Interviewer: The target is the bacterial DNA mismatch endonuclease Vsr: MTDIWSREKRSEVMSLIRSRGNKATELRLIDIFREFGITGWRRNHPLLGKPDFTFRHGKVVVFVDGCFWHGCPKYYRRPSSNQKFWDTKIASNRKRDRRVGRELRREGWKVVRIWQHQLVKAAGVAGRVIRALELK

The starting nanobody, numbered sequentially rather than by an antibody scheme, is: QGQLVESGGGLVQPGGSLRLSCADAGSTGFSALLAWYRQAPGKERELVARIIVGVLTDYADFVKGRFTISRDNAKSTLYLQMNSLKPEDTAMYYCARLTGIGGGPRRYWGQGTRVTVSA

Folding the sequences together gives this model.
């Protein structure tokens, strides 16, 4: 083990980083929903994978993925230290994301995954969510 | 909320074309979801085409490339260009503005414009 942090300290640090990033991205997406008249979403609905937003009426879930924690192809930069640990962590997150997505779709949910960096393009994000809702 | 006023319907021969217009009077120039629906005699009203955030378009399977939805933002007007018309396209055509997207949407309808495709 080449990680200089204790297991408890590493877990604590990761929790803080994750919490801060999620709050900012959730608030941004709420602003986008309001701008485009998208309603009917719930935060923290109890589903597999804990989606950031859930639309029960249209059976749509939305995840907003931090570019570092989920290994965004465009902006992920491999850390300079503890590379084996981080490579394993990113791979594990990606595997979990795929499994969660498959299970939710099997249960009839449409799954929308948005990278944090994509939130700057409000119309694009709104359009993807509206399309997934499949209003007839 | 503004009124929707459809126009451009009429009687046309099979294979012909029509352009439907929908004036979105009294509403803002931007609506996140606009659509055309149709209702044939004895049938339920069905989606024909929609335009999302002014740029993304979706069509019902029966359209098969024959119709094009578009919006002129400056004129707040929604269009449906209908080509290669068939007798099956005979219906009352309605434009709609959708609100409450995701949470039980409300559709605001116009009065409709009649399209008849007959030899």
């Amino acid at each position: 083990m080449t990680d200089i942090w204790s297991r408890e300290k590493r877990s604590e640090v990761m929790s803080l980083i994750r919490s801060r990033g999620n709050k900012a991205t959730e608030l941004r997406l709420i602003d986008i929903f309001r701008e485009f008249g998208i309603t009917g979403w719930r935060r923290n609905h109890p589903l597999l994978g804990k989606p950031d937003f859930t639309f029960r009426h249209g059976k749509v879930v939305v995840f907003v993925d931090g570019c570092f924690w989920h290994g965004c192809p465009k902006y992920y930069r491999r850390p300079s230290s503890n590379q084996k640990f981080w490579d394993t962590k990113i791979a594990s997150n990606r595997k979990r994301d795929r499994r969660v997505g498959r299970e939710l779709r099997r249960e009839g949910w449409k799954v929308v995954r948005i990278w944090q960096h994509q939130l700057v393009k409000a119309a694009g994000v709104a359009g993807r969510v509206i399309r997934a809702l499949e209003l007839k | 909320q503004g009124q929707l006023v459809e126009s451009g319907g009429g009687l046309v021969q099979p294979g012909g074309s029509l352009r439907l217009s929908c004036a979105d009077a009294g509403s803002t120039g931007f609506s996140a979801l606009l659509a055309w629906y149709r209702q044939a005699p004895g049938k339920e009203r069905e989606l024909v085409a929609r335009i999302i955030v002014g740029v993304l378009t979706d069509y019902a399977d029966f359209v098969k490339g024959r119709f094009t939805i578009s919006r002129d933002n400056a004129k707040s007007t929604l269009y449906l260009q209908m080509n290669s018309l068939k007798p099956e396209d005979t219906a009352m055509y309605y434009c709609a503005r959708l609100t409450g997207i995701g949470g039980g949407p409300r559709r605001y309808w116009g009065q409709g414009t009649r399209v008849t495709v007959s030899a």

Designer: All structures and binding outcomes here are computed predictions, not measurements.

Interviewer: What does L33I/G100S/R107K do to the nanobody?

Designer: Computed binding goes down sharply. Originally, L33 rests against target I130 and L135, the G100 backbone hydrogen-bonds to target T39, and R107 bonds to the backbone of target K136. The variant cannot be placed reliably, and no single substitution can be blamed. The starting design remains the reference, the best so far.

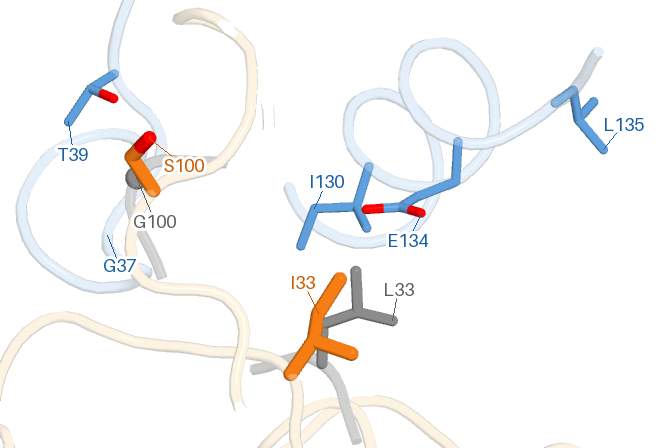
L33I/G100S near target T39, I130 and L135, with old side chains gray, new ones orange and target residues blue. Each close-up shows one of several predicted models, with close polar atoms joined by dashes; the description keeps to bonds found in a majority of the models.

Interviewer: What about P105G in CDR3?

Designer: It ranks about level with the reference and is not kept. Proline touches target L135, while glycine makes no lasting contact, so that interaction seems dispensable.

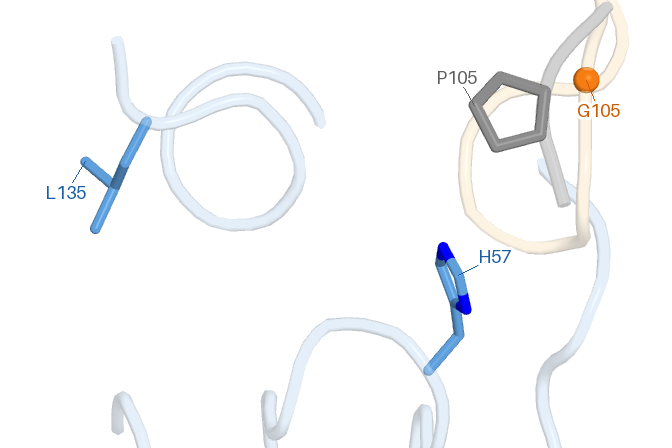
P105G with target H57 and L135.

Interviewer: And I101R, in the same loop?

Designer: Predicted binding is much weaker. I101 forms backbone-to-backbone hydrogen bonds with target G37 and T39 and sets its side chain against target I130 and L135. With arginine, no dependable arrangement emerges. A long, charged side chain probably suits that hydrophobic patch poorly, and isoleucine stays.

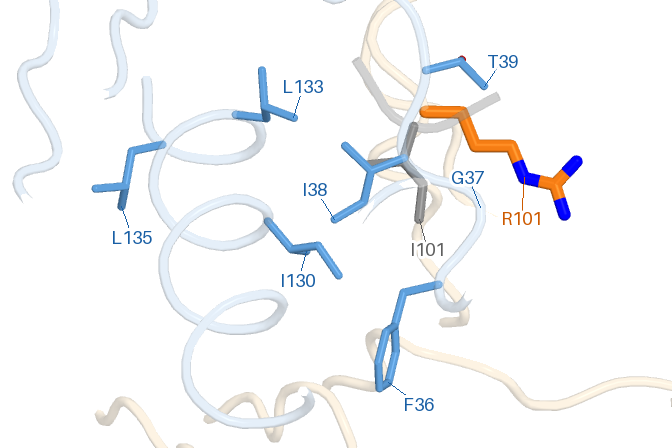
I101R among target G37, T39, I130 and L135.

Interviewer: How does D58N/L98K fare?

Designer: Computed binding is essentially unchanged, so neither is kept. In CDR2, position 58 trades its salt bridge to target R131 for contact with target L135. In CDR3, position 98 goes from grazing that leucine to forming a salt bridge with target E134. The gain may offset the loss.

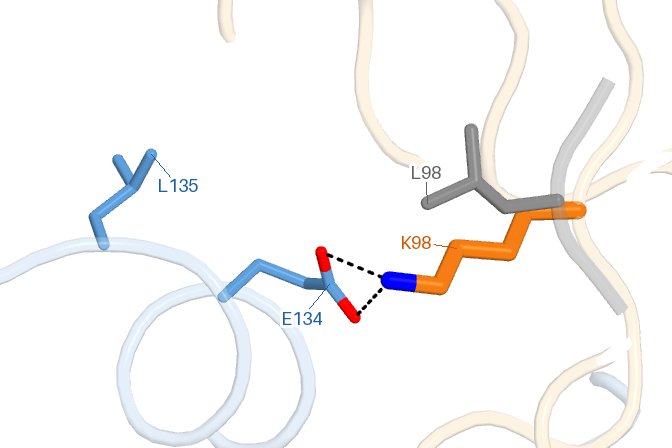
L98K beside target E134 and L135.

Interviewer: What happens with L33S/D58Y/I101H?

Designer: The design ranks far lower and is dropped. It replaces both hydrophobic side chains meeting target I130 and L135 together with more polar ones, and removes the charge paired with target R131. Its placement is uncertain. Poorer hydrophobic contact is a plausible cause, though the effects cannot be separated.

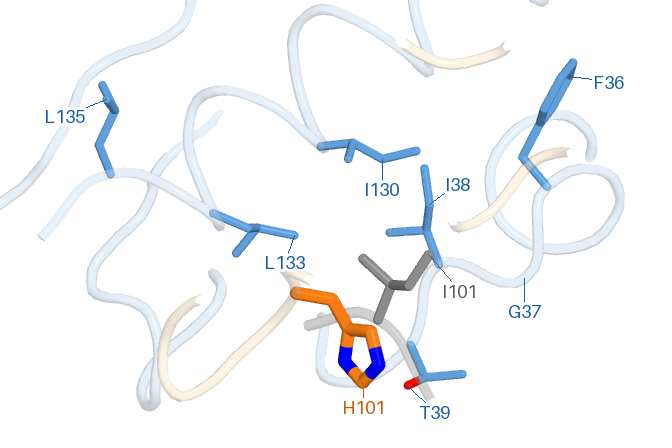
I101H near target F36, T39, I130 and L135.

Interviewer: And T57W in CDR2?

Designer: It ranks about the same, so threonine stays. The backbone hydrogen bond to target R131 gives way to a glancing touch. Elsewhere, binder V55 gains target A123, while binder A32 and V53 lose target F36 and G127, respectively. The large ring appears to add little.

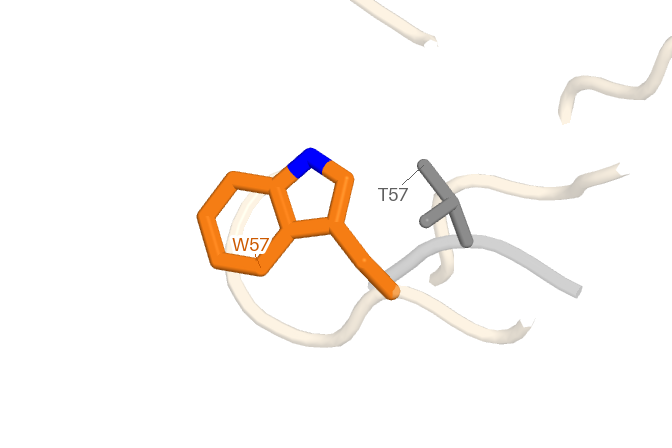
T57W, with no target residue close enough to draw.

Interviewer: What comes of T57E/G104Y/R107Y?

Designer: Predicted binding holds steady, and the reference stands. Binder positions 57 and 107 lose their hydrogen bonds to target R131 and K136, while Y104 settles against target H57. Either those bonds matter little or new contacts compensate.

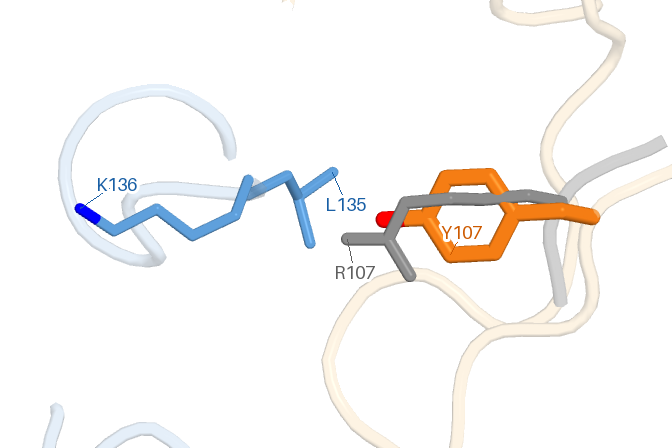
R107Y beside target L135 and K136.

Interviewer: What about R50G/D58R, both in CDR2?

Designer: The ranking hardly moves, so neither carries forward. Position 50 loses its hydrogen bond to the backbone of target L135. Position 58 gives up its salt bridge with target R131 and lies against target E134 and L135. The nanobody shifts, bringing its S31 and I52 onto target F36, which may make up for the losses.

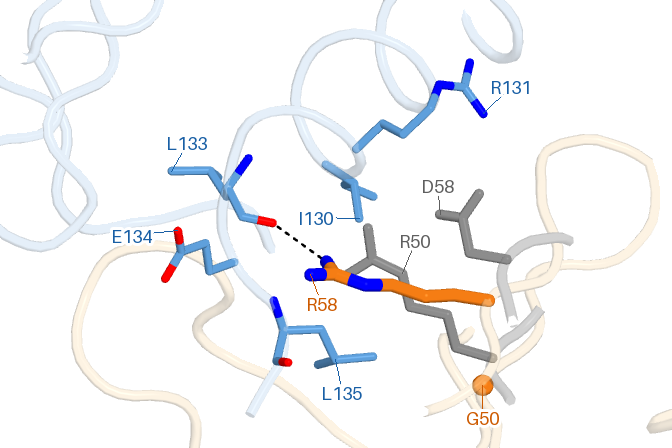
R50G/D58R with target R131, E134 and L135.

Interviewer: And G100R in CDR3?

Designer: Computed binding goes up, making this the new reference. The glycine backbone hydrogen-bonds to target T39, whereas arginine only brushes target G37 and T39. These contacts do not explain the gain.

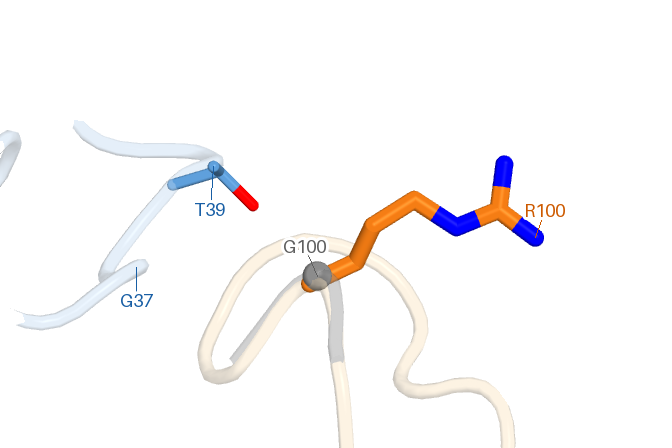
G100R beside target G37 and T39.

Interviewer: What does G104E do on that background?

Designer: Predicted binding is about the same, and the substitution is left out. Glycine only skims target H57, and glutamate finds no stable partner, so the added charge seems to go unused.

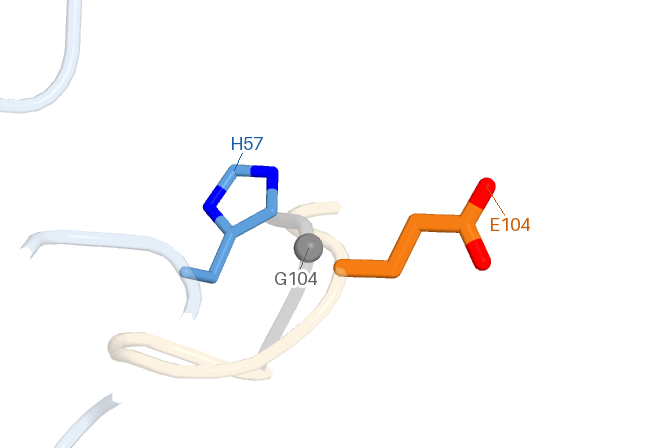
G104E near target H57.

Interviewer: How about G102L/G104N/R107S?

Designer: Computed binding falls steeply, so the reference is unchanged. There, G102 lies lightly against target T39, G40, F55, H57 and L133, G104 grazes target H57, and R107 has no persistent contact. The variant has no trustworthy placement. Leucine may crowd the space around position 102, but its effect is not isolated.

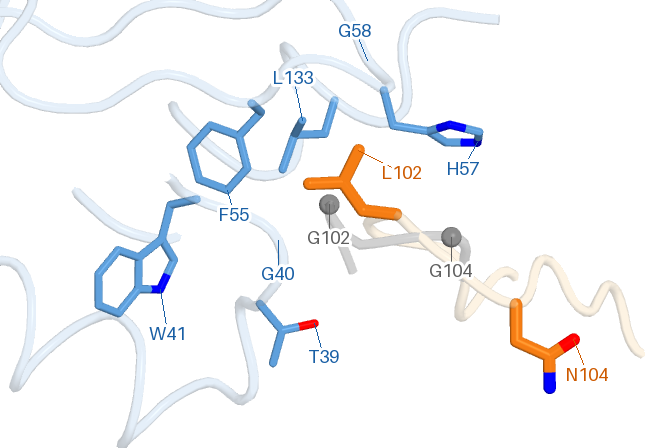
G102L/G104N among target T39, G40, F55, H57 and L133.

Interviewer: What is the result of A32V/I101V/G103A?

Designer: This design ranks higher and becomes the reference. In CDR1, position 32 moves from target F36 to I130. V101 keeps the backbone pairing with target G37 and T39 and the contact with I130, and also meets target L133 and E134. Both V101 and A103 gain hydrogen bonding to target T39. Compact hydrophobic side chains may seat the loops more closely, though the credit belongs to the set.

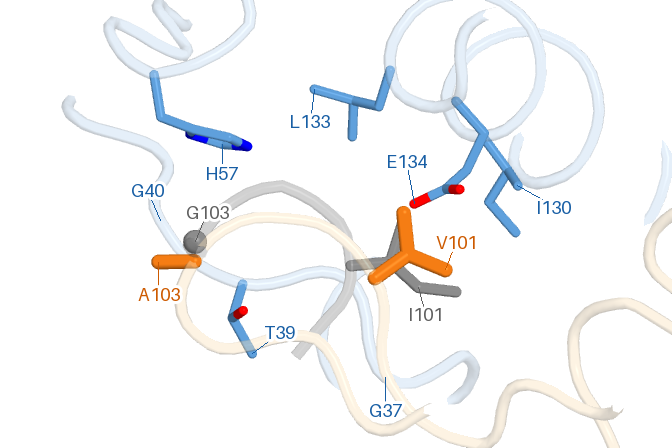
I101V/G103A with target G37, T39, I130, L133 and E134.

Interviewer: And V53I/V55G in CDR2?

Designer: Predicted binding is stronger, and both join the reference. Each valine touches target A123, and V53 also meets target F36. Afterwards, I53 retains only F36, and G55 has no regular contact. The contacts offer no clear reason for the improvement. Isoleucine might fit the aromatic ring better, or glycine might ease the loop's turn.

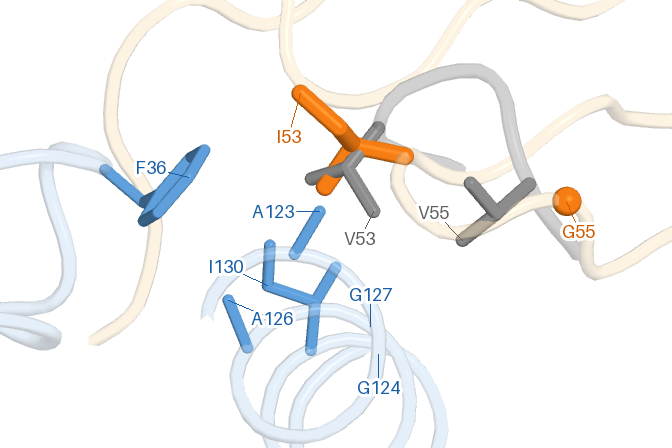
V53I/V55G near target F36, A123 and G127.

Interviewer: What does A103L change?

Designer: Computed binding stays level, so alanine remains. Leucine preserves the backbone bonds to target T39 and adds contact with target G40 and H57. That suggests the backbone matters more here than extra bulk.

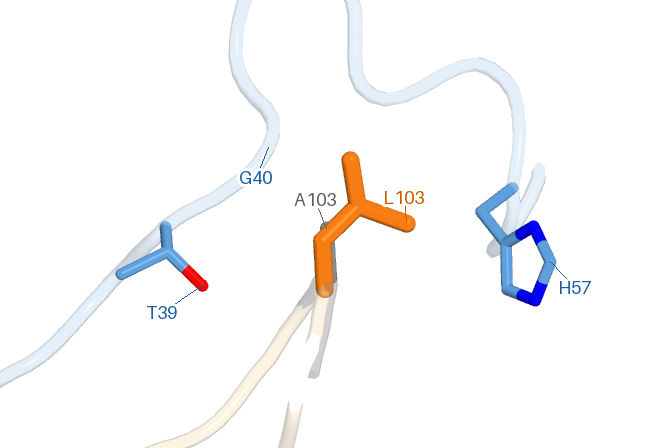
A103L beside target T39, G40 and H57.

Interviewer: How does F30G/R100G compare?

Designer: It ranks much lower and is discarded. In CDR1, glycine removes the aromatic contact between F30 and target F36. Position 100, whose arginine now lies against target G37 and T39, is left only grazing G37. Binder L47 and Y59 also lose target K136. Undoing G100R probably contributes, but the share due to F30G is unknown.

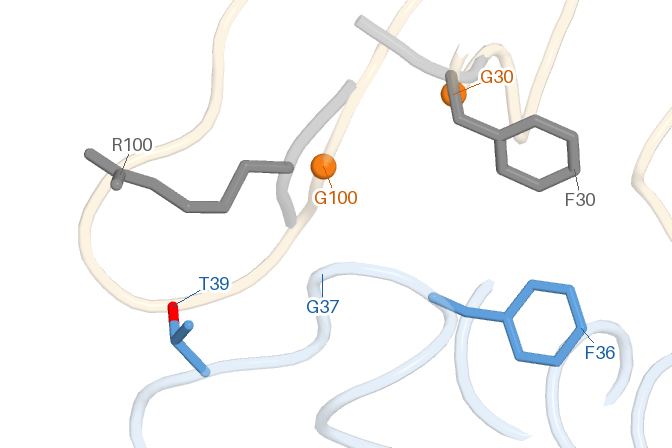
F30G/R100G with target F36, G37 and T39.

Interviewer: And L56F/Y59G/V101T?

Designer: Predicted binding is far weaker, so the reference holds. There, L56 lies along target G127, R128 and R131, the Y59 backbone bonds to target K136, and V101 nestles against target I38, I130 and E134. The variant cannot be positioned with confidence. Threonine would bring a hydroxyl into largely hydrophobic surroundings, although either CDR2 substitution could also be responsible.

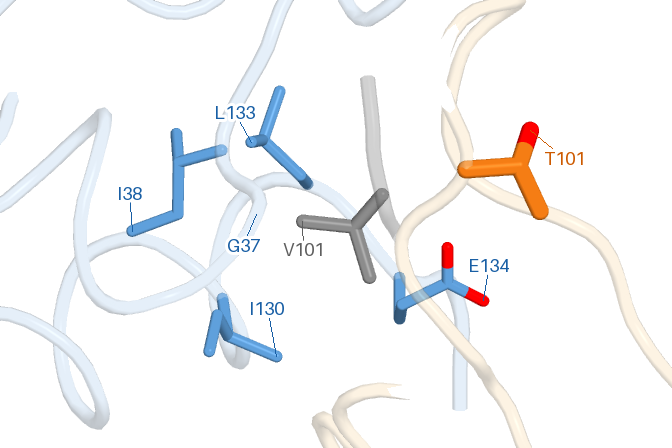
V101T laid onto the earlier design's pose, near target I38, I130, L133 and E134.

Interviewer: Which design is best overall?

Designer: The one carrying A32V/V53I/V55G/G100R/I101V/G103A. It ranks far higher than the start, and its interface is confidently predicted. Its sequence is: QGQLVESGGGLVQPGGSLRLSCADAGSTGFSVLLAWYRQAPGKERELVARIIIGGLTDYADFVKGRFTISRDNAKSTLYLQMNSLKPEDTAMYYCARLTRVGAGPRRYWGQGTRVTVSA

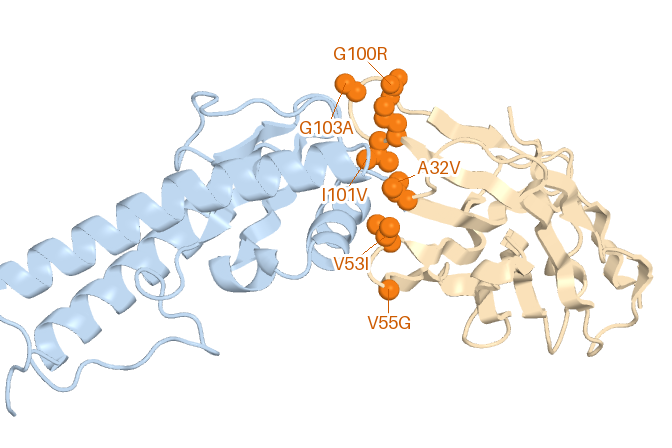
The whole final complex, with the target pale blue, the binder pale orange and side chains that differ from the start as orange spheres.

Interviewer: What does this target want from a binder?

Designer: The predictions favor a CDR3 backbone that pairs with target G37 and T39 through positions 101 and 103. They prefer a compact hydrophobic residue at 101 and arginine over glycine at 100, while 103 accepts alanine or leucine.

They also favor hydrophobic cover for target F36 and the helix spanning G127 to R131, supplied by binder F30, V32, I52, I53 and L56. Binder D58 and R107 form salt bridges with target R131 and E134, though both positions tolerate replacement in some earlier designs.

The predictions argue most directly against arginine at 101. From combined substitutions, they also suggest avoiding other polar residues there, bulk at 102, and loss of the aromatic ring at 30.